# Walking a Three-Helix Minibinder Across a DUF1491 Protein

The target is a DUF1491 domain-containing protein from a Rhodospirillaceae bacterium; the sequence used may be a single domain of it.

Target sequence: MAIDRLKTSIWIQAQTRICGLAHIPIFVVKKGDPDAGVVLLKVSSMDGLCRLYSQIRDPSGALAWSQSASGGNRLNDADADAYIEKQKKYDPDIWVVEVEDPNGLYQLDGKEM

The binder is a minibinder of 64 residues, and this is the version that served as the first baseline.

Starting design: SMKEEILRMLNEALSKMRSEEEKVAVRAEQKKIISEGEQGILTDKDAVAMARIVASQMLGIDLQ

The predicted pose of the binder on its target:
């Protein structure tokens, strides 16, 4: 039996508050479906490179993150943005969130798989 | 109650934090979430969920 999901908009709001407390700039680049929109998260090192995380669920139904779009590697901003534009076209309900984290302080809410 | 549950999570999070500035900030944020729940801006369920995520994730971020 699956656990009821938290509304995406509430999760986004929580991230905004957490980042504000930690002085980590965060931006909702594209708003998605507030109830069930999937999150695409870009975490920029502010050196021209970033990591791109796709929201997934682990076998227990818990929130998790995948870097499979980049094979687990950092991307330059151009490649990340191209992928993001492709996903926005394919699924208009996704959220796109960007975090500016040159000091590596932001921690994902959930396991990386 | 919503308020009691949020305060319980606050006390637990604060006991594990190291920075006084961060404790003050987290305490203020939890009060804002409680207020939003009391005003009906957030449902009680959403306010509790918000507070849980903030408290839990802040313990994983280096706030020193």
């Amino acid at each position: 039996m699956a656990i009821d999901r938290l509304k995406t908009s509430i999760w986004i709001q929580a991230q905004t508050r957490i980042c504000g407390l930690a002085h980590i700039p965060i931006f909702v680049v594209k708003k998605g479906d507030p109830d069930a929109g999937v999150v695409l998260l870009k975490v920029s090192s502010m050196d021209g490179l970033c990591r791109l995380y796709s929201q997934i669920r682990d076998p227990s139904g818990a929130l998790a993150w995948s870097q499979s779009a980049s094979g687990g590697n950092r991307l330059n901003d151009a490649d990340a943005d191209a992928y993001i534009e492709k996903q926005k076209k394919y699924d208009p309900d996704i959220w796109v969130v960007e975090v500016e984290d040159p000091n590596g302080l932001y921690q994902l809410d959930g396991k990386e798989m | 109650s919503m308020k009691e549950e949020i305060l319980r999570m606050l006390n637990e999070a604060l006991s594990k934090m190291r920075s006084e500035e961060e404790k003050v900030a987290v305490r203020a944020e939890q009060k804002k979430i409680i207020s939003e729940g009391e005003q009906g801006i957030l449902t009680d369920k959403d306010a509790v969920a918000m507070a849980r995520i903030v408290a839990s994730q802040m313990l994983g971020i280096d706030l020193q």

All the structures and outcomes below were computed by a model that predicts structures and judges their interfaces; nothing was measured.

In the starting model, the binder laid its second and third helices against a target helix running from Ile10 to Ala22, with the target's loop near Asp109 at the edge. From helix 2, binder Glu29 and Glu36 formed salt bridges with target Arg17, and Ile33 packed nearby. From helix 3, Asp46 paired with target Lys7, while Met50, Ile53, Val54 and Met58 supplied a greasy strip against the target helix. Binder Gln57 hydrogen-bonded to target Gln15 and to the backbone of Gln107.

Each variant below carried two substitutions and was compared with the baseline, meaning the best design up to that point.

## 1. Glu29Ile and Ala49Leu

Binder Glu29, in helix 2, packed on target Arg17 and Leu21 and formed a salt bridge with Arg17. Ala49, in helix 3, only grazed target Leu6. The substitutions put a greasy side chain in place of the charged one and a larger greasy one in place of alanine.

Predicted affinity was far lower, and the baseline stayed as it was. The model did not settle on a dependable placement, so no new contacts can be read. Isoleucine cannot pair with Arg17's charge, which may have contributed, but Ala49Leu changed at the same time.

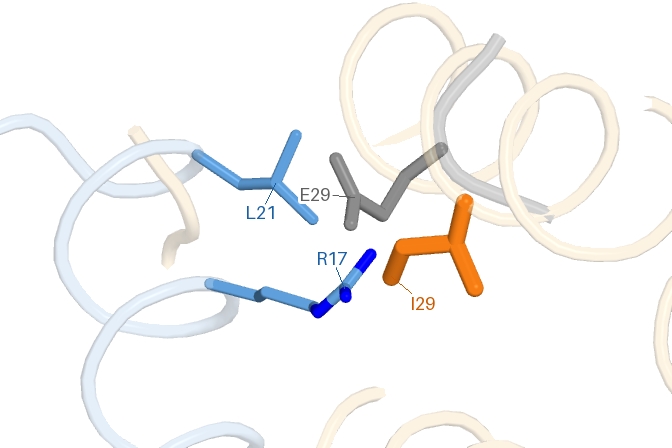
Glu29Ile, with the old side chain in gray, the new one in orange and target residues Arg17 and Leu21 in blue. Throughout, dashed lines are the polar contacts of just the one model drawn; the text follows the consensus of the predictions, so the two can differ.

## 2. Val26Ile and Val54Ile

Both substitutions added a little greasy bulk. Binder Val26, in helix 2, lightly brushed target Leu21. Val54, in helix 3, packed on target Ala14 and Ile18.

This pair had higher predicted affinity and became the baseline. Ile26 still only brushed Leu21. Ile54 kept Ile18, gave up Ala14 and now packed on Arg17. Elsewhere, binder Ile53 gained target Trp11, and binder Lys32 came close to Arg17, a meeting of like charges. The longer side chain at position 54 probably helped it reach Arg17, though the gain belongs to the pair.

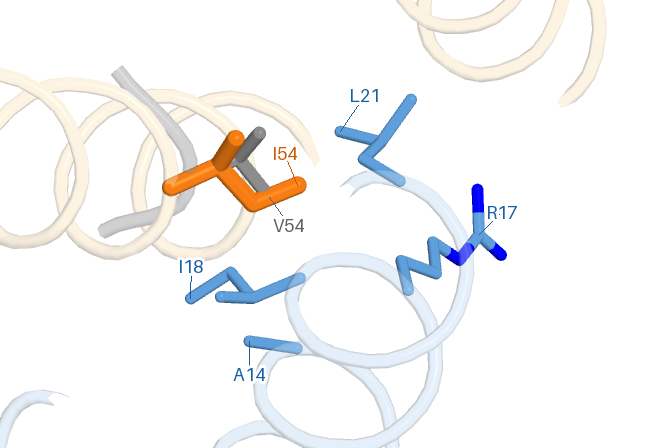
Val54Ile beside target residues Ala14, Arg17, Ile18 and Leu21.

## 3. Asp46Glu and Ile54Val

Binder Asp46, near the start of helix 3, made a salt bridge with target Lys7 and packed on Ile10. Ile54 packed on target Arg17 and Ile18. One substitution lengthened an acidic side chain; the other trimmed a greasy one back to valine.

The model gave this variant lower predicted affinity, so the baseline was kept. Glu46 held Ile10 but not the salt bridge, and Val54 held Ile18 but not Arg17. Binder Ala49 gained target Leu6, while Ile53 lost both Leu6 and Trp11. Glutamate carries the same charge as aspartate, so charge alone does not explain the drop, and the two changes cannot be separated.

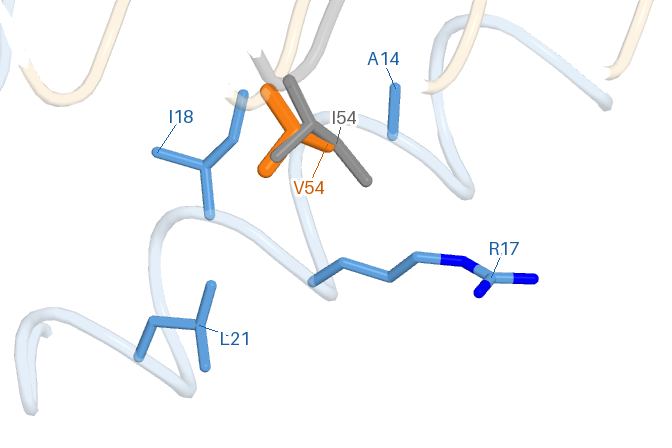
Ile54Val beside target residues Ala14, Arg17, Ile18 and Leu21.

## 4. Arg18Lys and Leu63Gln

Neither position touched the target steadily. Binder Arg18 sat in a loop, and Leu63 lay near the end of helix 3. The first substitution kept a positive charge; the second replaced a greasy side chain with a polar one.

Predicted affinity was far higher, and this variant became the baseline. The new residues still made no steady contact, but others shifted. Binder Met58 gained target Ile18, Ile61 gained Gln107, and the side chain of Gln64 hydrogen-bonded to the backbone of Leu105. Asp46 lost its salt bridge with Lys7, Ile53 lost Leu6, and Lys32 moved away from Arg17. The contacts do not show how two distant substitutions led to so large a change.

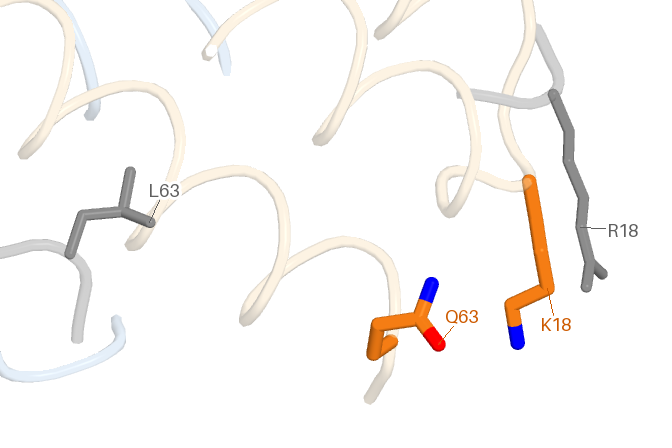
Arg18Lys and Leu63Gln, with no target residue close enough to be drawn.

## 5. Glu22Tyr and Asp46Glu

Binder Glu22, early in helix 2, had no steady target contact. Asp46 now packed on target Ile10 without a salt bridge. The substitutions brought in an aromatic ring at position 22 and, once more, a longer acid at position 46.

Predicted affinity came out higher, and the pair was carried forward as the baseline. Tyr22 packed on target Ala22, and Glu46 kept Ile10. Binder Glu21 gained a hydrogen bond to target His23, while Lys32 returned to Arg17's neighborhood. The tyrosine ring offers greasy surface that glutamate lacks, a likely reason for the new packing, but the pair does not reveal which substitution mattered more.

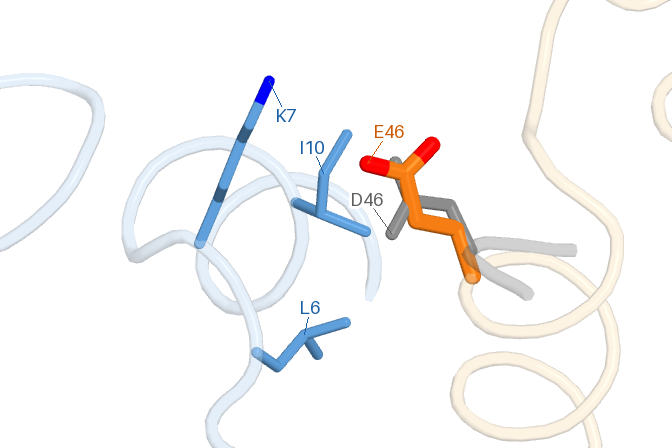
Asp46Glu beside target residues Leu6, Lys7 and Ile10.

## 6. Lys32Pro and Ile54Val

Binder Lys32, in helix 2, sat close to target Arg17, positive beside positive. Ile54 packed on target Arg17 and Ile18. Here proline removed the lysine's charge, and valine again shortened position 54.

The result was far lower predicted affinity, leaving the baseline in place. The model found no placement it could trust, so the contacts are unreadable. Proline fits poorly within a helix, and a disturbed helix 2 is a plausible cause, though Ile54Val came along with it.

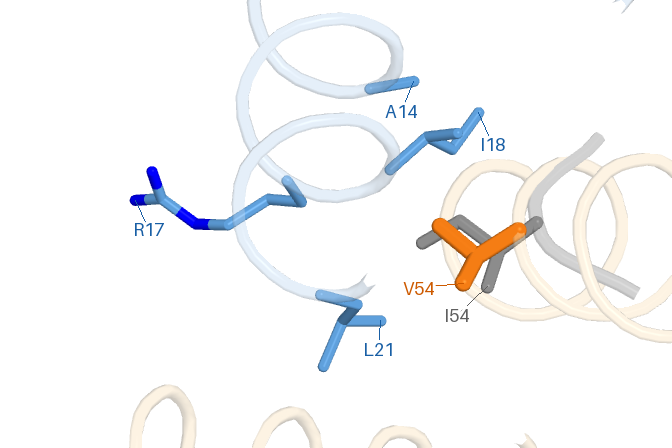
Ile54Val beside target residues Ala14, Arg17, Ile18 and Leu21.

## 7. Lys32Gln and Ile54Thr

The same two binder positions changed again, starting from the same contacts: Lys32 near target Arg17, and Ile54 packed on Arg17 and Ile18. Glutamine is polar but neutral; threonine is smaller than isoleucine and partly polar.

Predicted affinity was essentially unchanged, and the baseline was retained. Gln32 just skimmed Arg17, Thr54 kept only Ile18, and binder Ala25 gained target Leu21. Relief from the like charges may have offset the lost packing, but the pair cannot prove it.

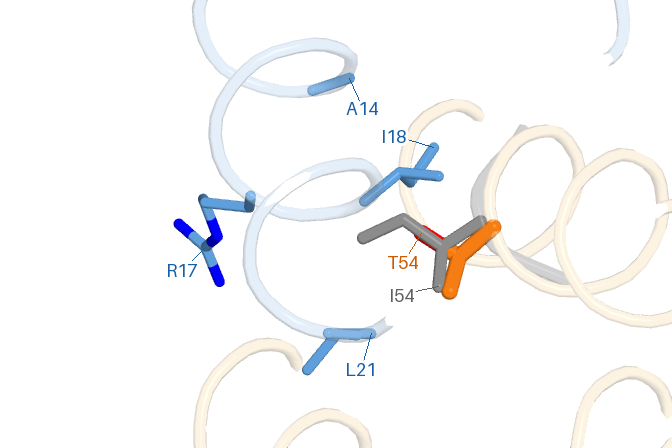
Ile54Thr beside target residues Ala14, Arg17, Ile18 and Leu21.

## 8. Glu36Gln and Lys45Pro

Two charged binder residues were replaced. Glu36, toward the end of helix 2, formed a salt bridge with target Arg17. Lys45, at the start of helix 3, formed one with target Asp4.

Predicted affinity fell far below the baseline, which did not change. Neither Gln36 nor Pro45 touched the target steadily. The contacts of Glu21 with His23 and Tyr22 with Ala22 also disappeared, as did the closeness of Lys32 to Arg17. Both new side chains are uncharged and cannot form salt bridges, which probably contributed; the share of each is unknown.

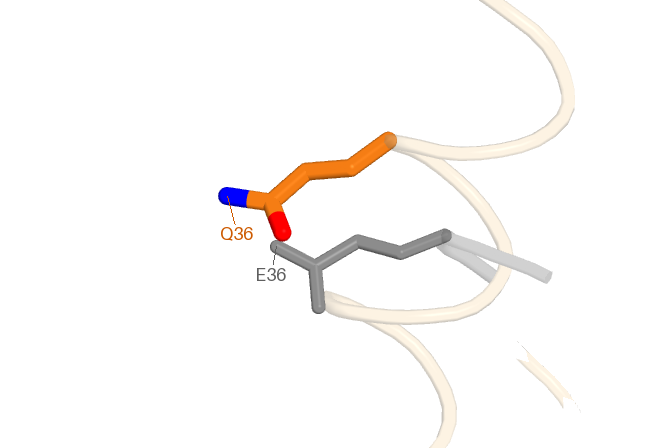
Glu36Gln, with no target residue close enough to be drawn.

## 9. Val24Pro and Ala55Leu

Neither binder Val24, in helix 2, nor Ala55, in helix 3, had a steady contact with the target. The substitutions placed a proline in one helix and a bulkier greasy residue in the other.

The model saw almost no difference in predicted affinity, and the baseline stood. Both new residues remained clear of the target. Binder Met50 gained Ile10, Ile54 gained Ala14, and the side chain of Gln64 hydrogen-bonded to Gln107. Against that, Glu21 lost His23, Tyr22 lost Ala22, and Glu46 lost Ile10. These gains and losses may have roughly balanced.

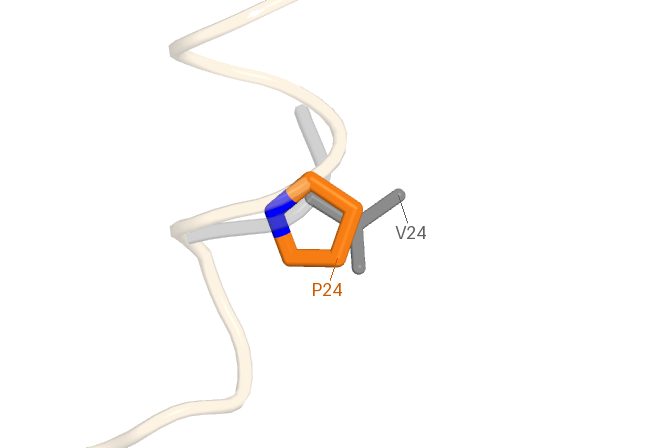
Val24Pro, with no target residue close enough to be drawn.

## 10. Met58Trp and Ile61Tyr

Binder Met58 packed on target Ile18, Leu21 and Ala22. Ile61, further along helix 3, packed on target Ala22, Leu105 and Gln107. Both were exchanged for large aromatic residues.

Predicted affinity was lower, and the baseline held. Trp58 kept Leu21 and Ala22 but lost Ile18. Tyr61 packed on Ile18, Ala22, Ile24, Tyr106 and Gln107, and its side chain hydrogen-bonded to the backbone of Gln107. Binder Ile54 gained Ala14, and the backbone of Gly60 hydrogen-bonded to Gln107. Meanwhile, Glu21 lost His23, Tyr22 lost Ala22, and Ile53 lost Asp109. The added bulk may have shifted the binder enough to cost these contacts.

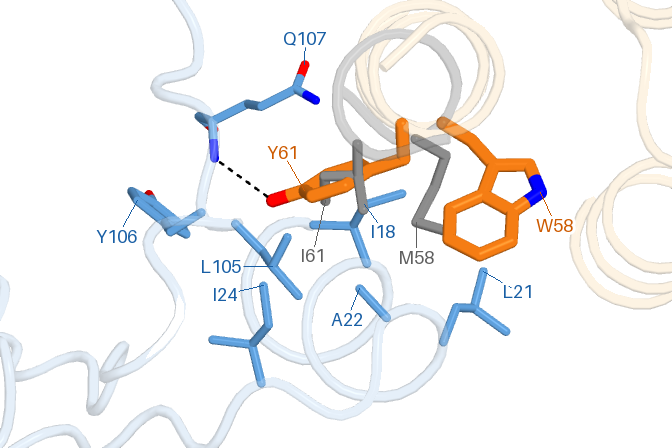
Met58Trp and Ile61Tyr beside target residues including Ile18, Ala22, Tyr106 and Gln107.

## 11. Tyr22Met and Met50Ala

Binder Tyr22 packed on target Ala22. Met50, in the middle of helix 3, packed on target Gln13, Ala14 and Arg17. The substitutions removed an aromatic ring and cut a long greasy side chain down to a methyl group.

This variant had lower predicted affinity and was not carried forward. Neither new residue held a steady contact. Glu21 lost His23, Met58 lost Ala22, and Lys32 moved away from Arg17, while Ile54 gained Ala14. Alanine is probably too small to cover what Met50 covered, though Tyr22Met may share the blame.

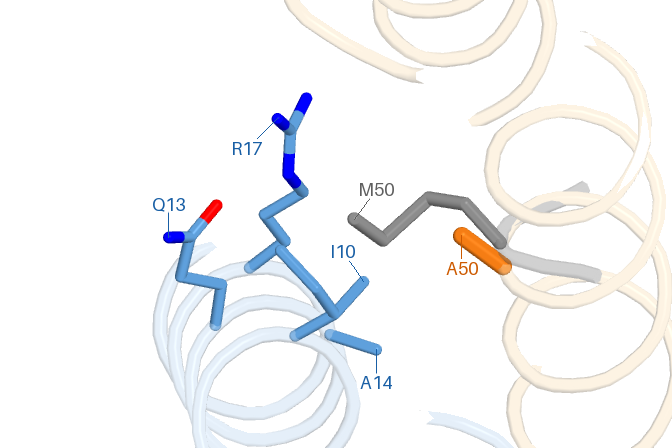
Met50Ala beside target residues Ile10, Gln13, Ala14 and Arg17.

## 12. Glu29Tyr and Gln64Phe

Binder Glu29 packed on target Arg17 and formed a salt bridge with it. Gln64, the last residue, packed on target Leu105 and hydrogen-bonded to its backbone. Aromatic side chains replaced both.

Predicted affinity dropped, and the baseline was unchanged. Tyr29 packed on Arg17 and Leu21, and Phe64 still packed on Leu105. Binder Ala25 gained Leu21, while Met58 lost Ala22. Packing survived at both sites, but the salt bridge and hydrogen bond did not, and their loss is a likely reason for the drop.

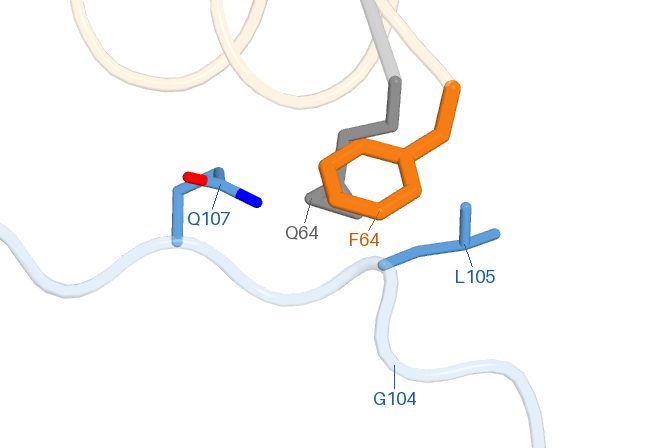
Gln64Phe beside target residues Gly104, Leu105 and Gln107.

## 13. Ile53His and Gln64Asn

Binder Ile53, in helix 3, packed on target Asp109. Gln64 packed on target Leu105 and hydrogen-bonded to its backbone. Histidine brought polarity to position 53, and asparagine shortened position 64 while keeping its amide.

Predicted affinity was far lower, so the baseline remained. His53 formed a hydrogen bond to Asp109, and the side chain of Asn64 hydrogen-bonded to the backbone of Gly104 instead of Leu105. Lys32 was no longer close to Arg17. The new hydrogen bonds did not make up for the change, perhaps because position 53 favors a greasy side chain.

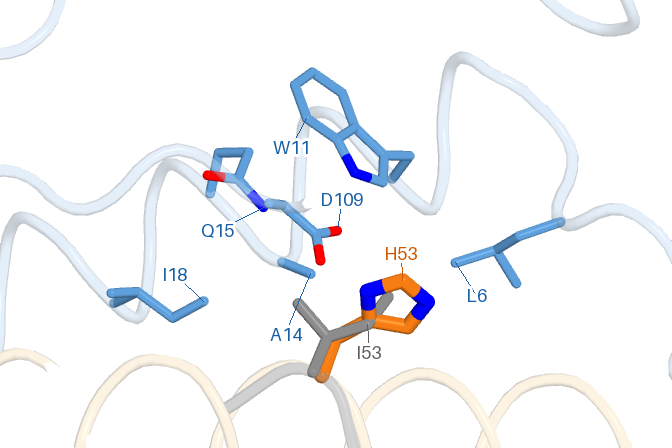
Ile53His beside target residues including Trp11, Ala14, Ile18 and Asp109.

## 14. Ala25Leu and Met50Gly

Binder Ala25, in helix 2, lightly touched target Leu21. Met50 packed on target Gln13, Ala14 and Arg17. One substitution added greasy bulk, and the other removed a side chain altogether.

The model put predicted affinity far below the baseline, which was kept. Leu25 touched Leu21 no more firmly than alanine had, and Gly50 made no steady contact. Glu21 lost His23, and Met58 lost Ala22. With no side chain, glycine cannot replace methionine's packing, a probable part of the loss.

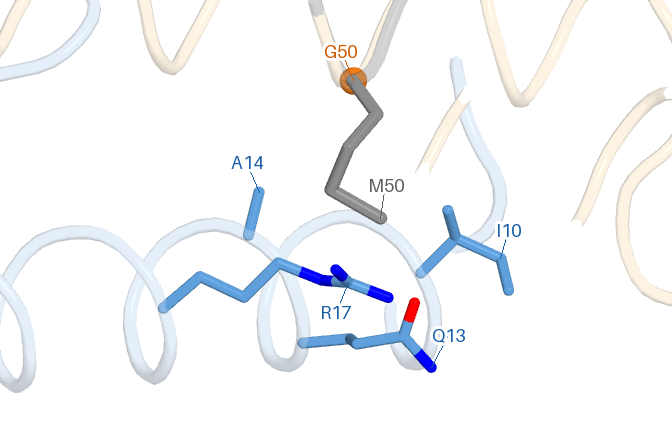
Met50Gly beside target residues Ile10, Gln13, Ala14 and Arg17.

## 15. Ile26Trp and Ile53Arg

Binder Ile26 grazed target Leu21, and Ile53 packed on target Asp109. The first substitution brought in a large aromatic residue, the second a long, positively charged one.

Predicted affinity was again far lower, and the baseline did not move. Trp26 had no steady contact. Arg53 packed on Leu6 and Asp109 and formed a salt bridge with Asp109, while Met58 lost Ala22. The new salt bridge was evidently not enough in the model; placing a charge where a greasy residue had been may have carried a cost.

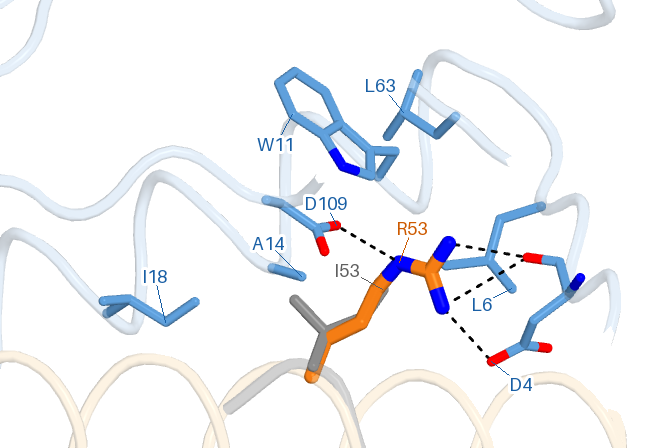
Ile53Arg beside target residues including Asp4, Leu6, Trp11 and Asp109.

## 16. Glu12Asp and Ile54Val

Binder Glu12, in helix 1, had no steady target contact. Ile54 packed on target Arg17 and Ile18. Both substitutions shortened a side chain while keeping its character.

Predicted affinity stayed about level, and the baseline was retained. Asp12 remained free of the target, and Val54 kept Ile18 but lost Arg17. Valine is still greasy, which may be why this small trim cost so little here.

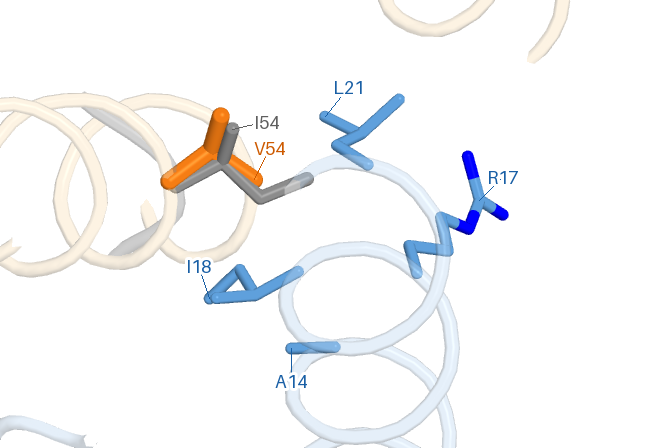
Ile54Val beside target residues Ala14, Arg17, Ile18 and Leu21.

## 17. Glu46Arg and Ile54Arg

Binder Glu46 packed on target Ile10, and Ile54 on target Arg17 and Ile18. Both became arginine, reversing the charge at one site and introducing a charge at the other.

Predicted affinity was far lower, and the baseline was left as it stood. No trustworthy placement emerged, so there are no new contacts to interpret. An arginine at position 54 would bring positive charge toward target Arg17, a plausible source of repulsion, but Glu46Arg may also have contributed.

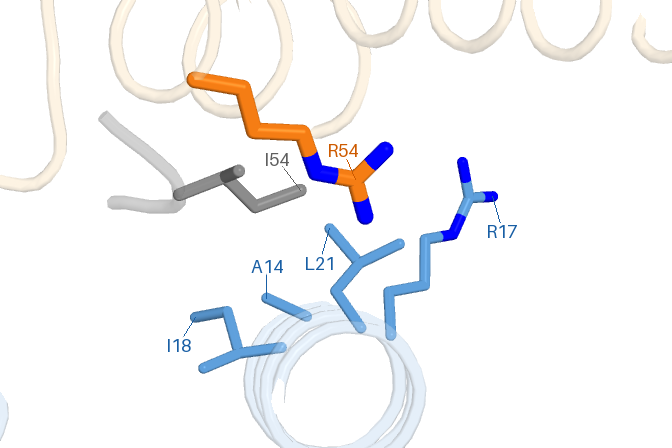
Ile54Arg beside target residues Ala14, Arg17, Ile18 and Leu21.

## The final design

The best design overall was the variant with Glu22Tyr and Asp46Glu, built on the two earlier pairs that had been carried forward. Its predicted affinity was far higher than that of the starting design, and the model placed it with confidence.

Final design: SMKEEILRMLNEALSKMKSEEYKVAIRAEQKKIISEGEQGILTDKEAVAMARIIASQMLGIDQQ

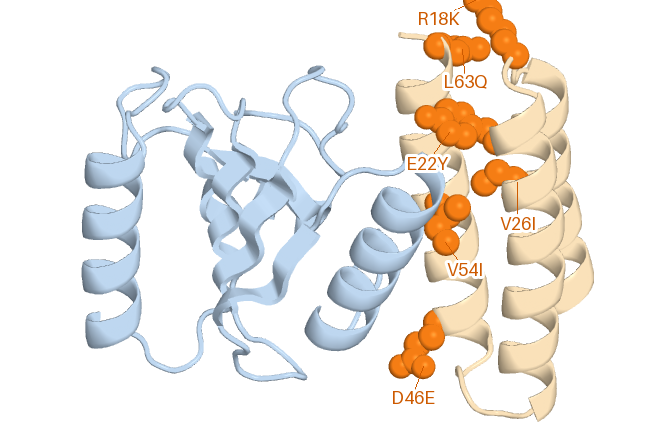
The whole final complex, with the target in pale blue, the binder in pale orange and the side chains that differ from the start as orange spheres.

## What this target wants from a binder

The predictions favor acidic side chains facing target Arg17. Both replacements of binder Glu29 came in pairs that lost predicted affinity, as did the one replacement of Glu36. Lys45, which pairs with target Asp4, also looks worth keeping, though it was tested only alongside Glu36.

Along the middle of helix 3, they favor greasy side chains. Position 50 seems to want methionine's length, since alanine and glycine both appeared in weaker pairs. Position 53 seems to want isoleucine, because histidine and arginine fared badly despite new polar contacts with Asp109. Position 54 is more forgiving: valine and threonine each appeared in a pair that matched the baseline, whereas arginine appeared in one that failed. At position 46, glutamate serves well in the final design, and arginine is a risk.

At the far end of the interface, Met58, Ile61 and Gln64 together cover target Ala22 and the loop around Leu105. Larger aromatics at 58 and 61 did not help as a pair, and neither phenylalanine nor asparagine at 64 came with a gain. Tyr22 is a reasonable choice for packing on target Ala22, but that contact vanished in one variant at no predicted cost.

Proline deserves caution at positions 32 and 45, although position 24 tolerated it. Finally, residues away from the interface can matter: Arg18Lys and Leu63Gln together brought a large predicted gain that the contacts do not explain. Because every variant paired two substitutions, these lessons are best treated as leads to test one at a time.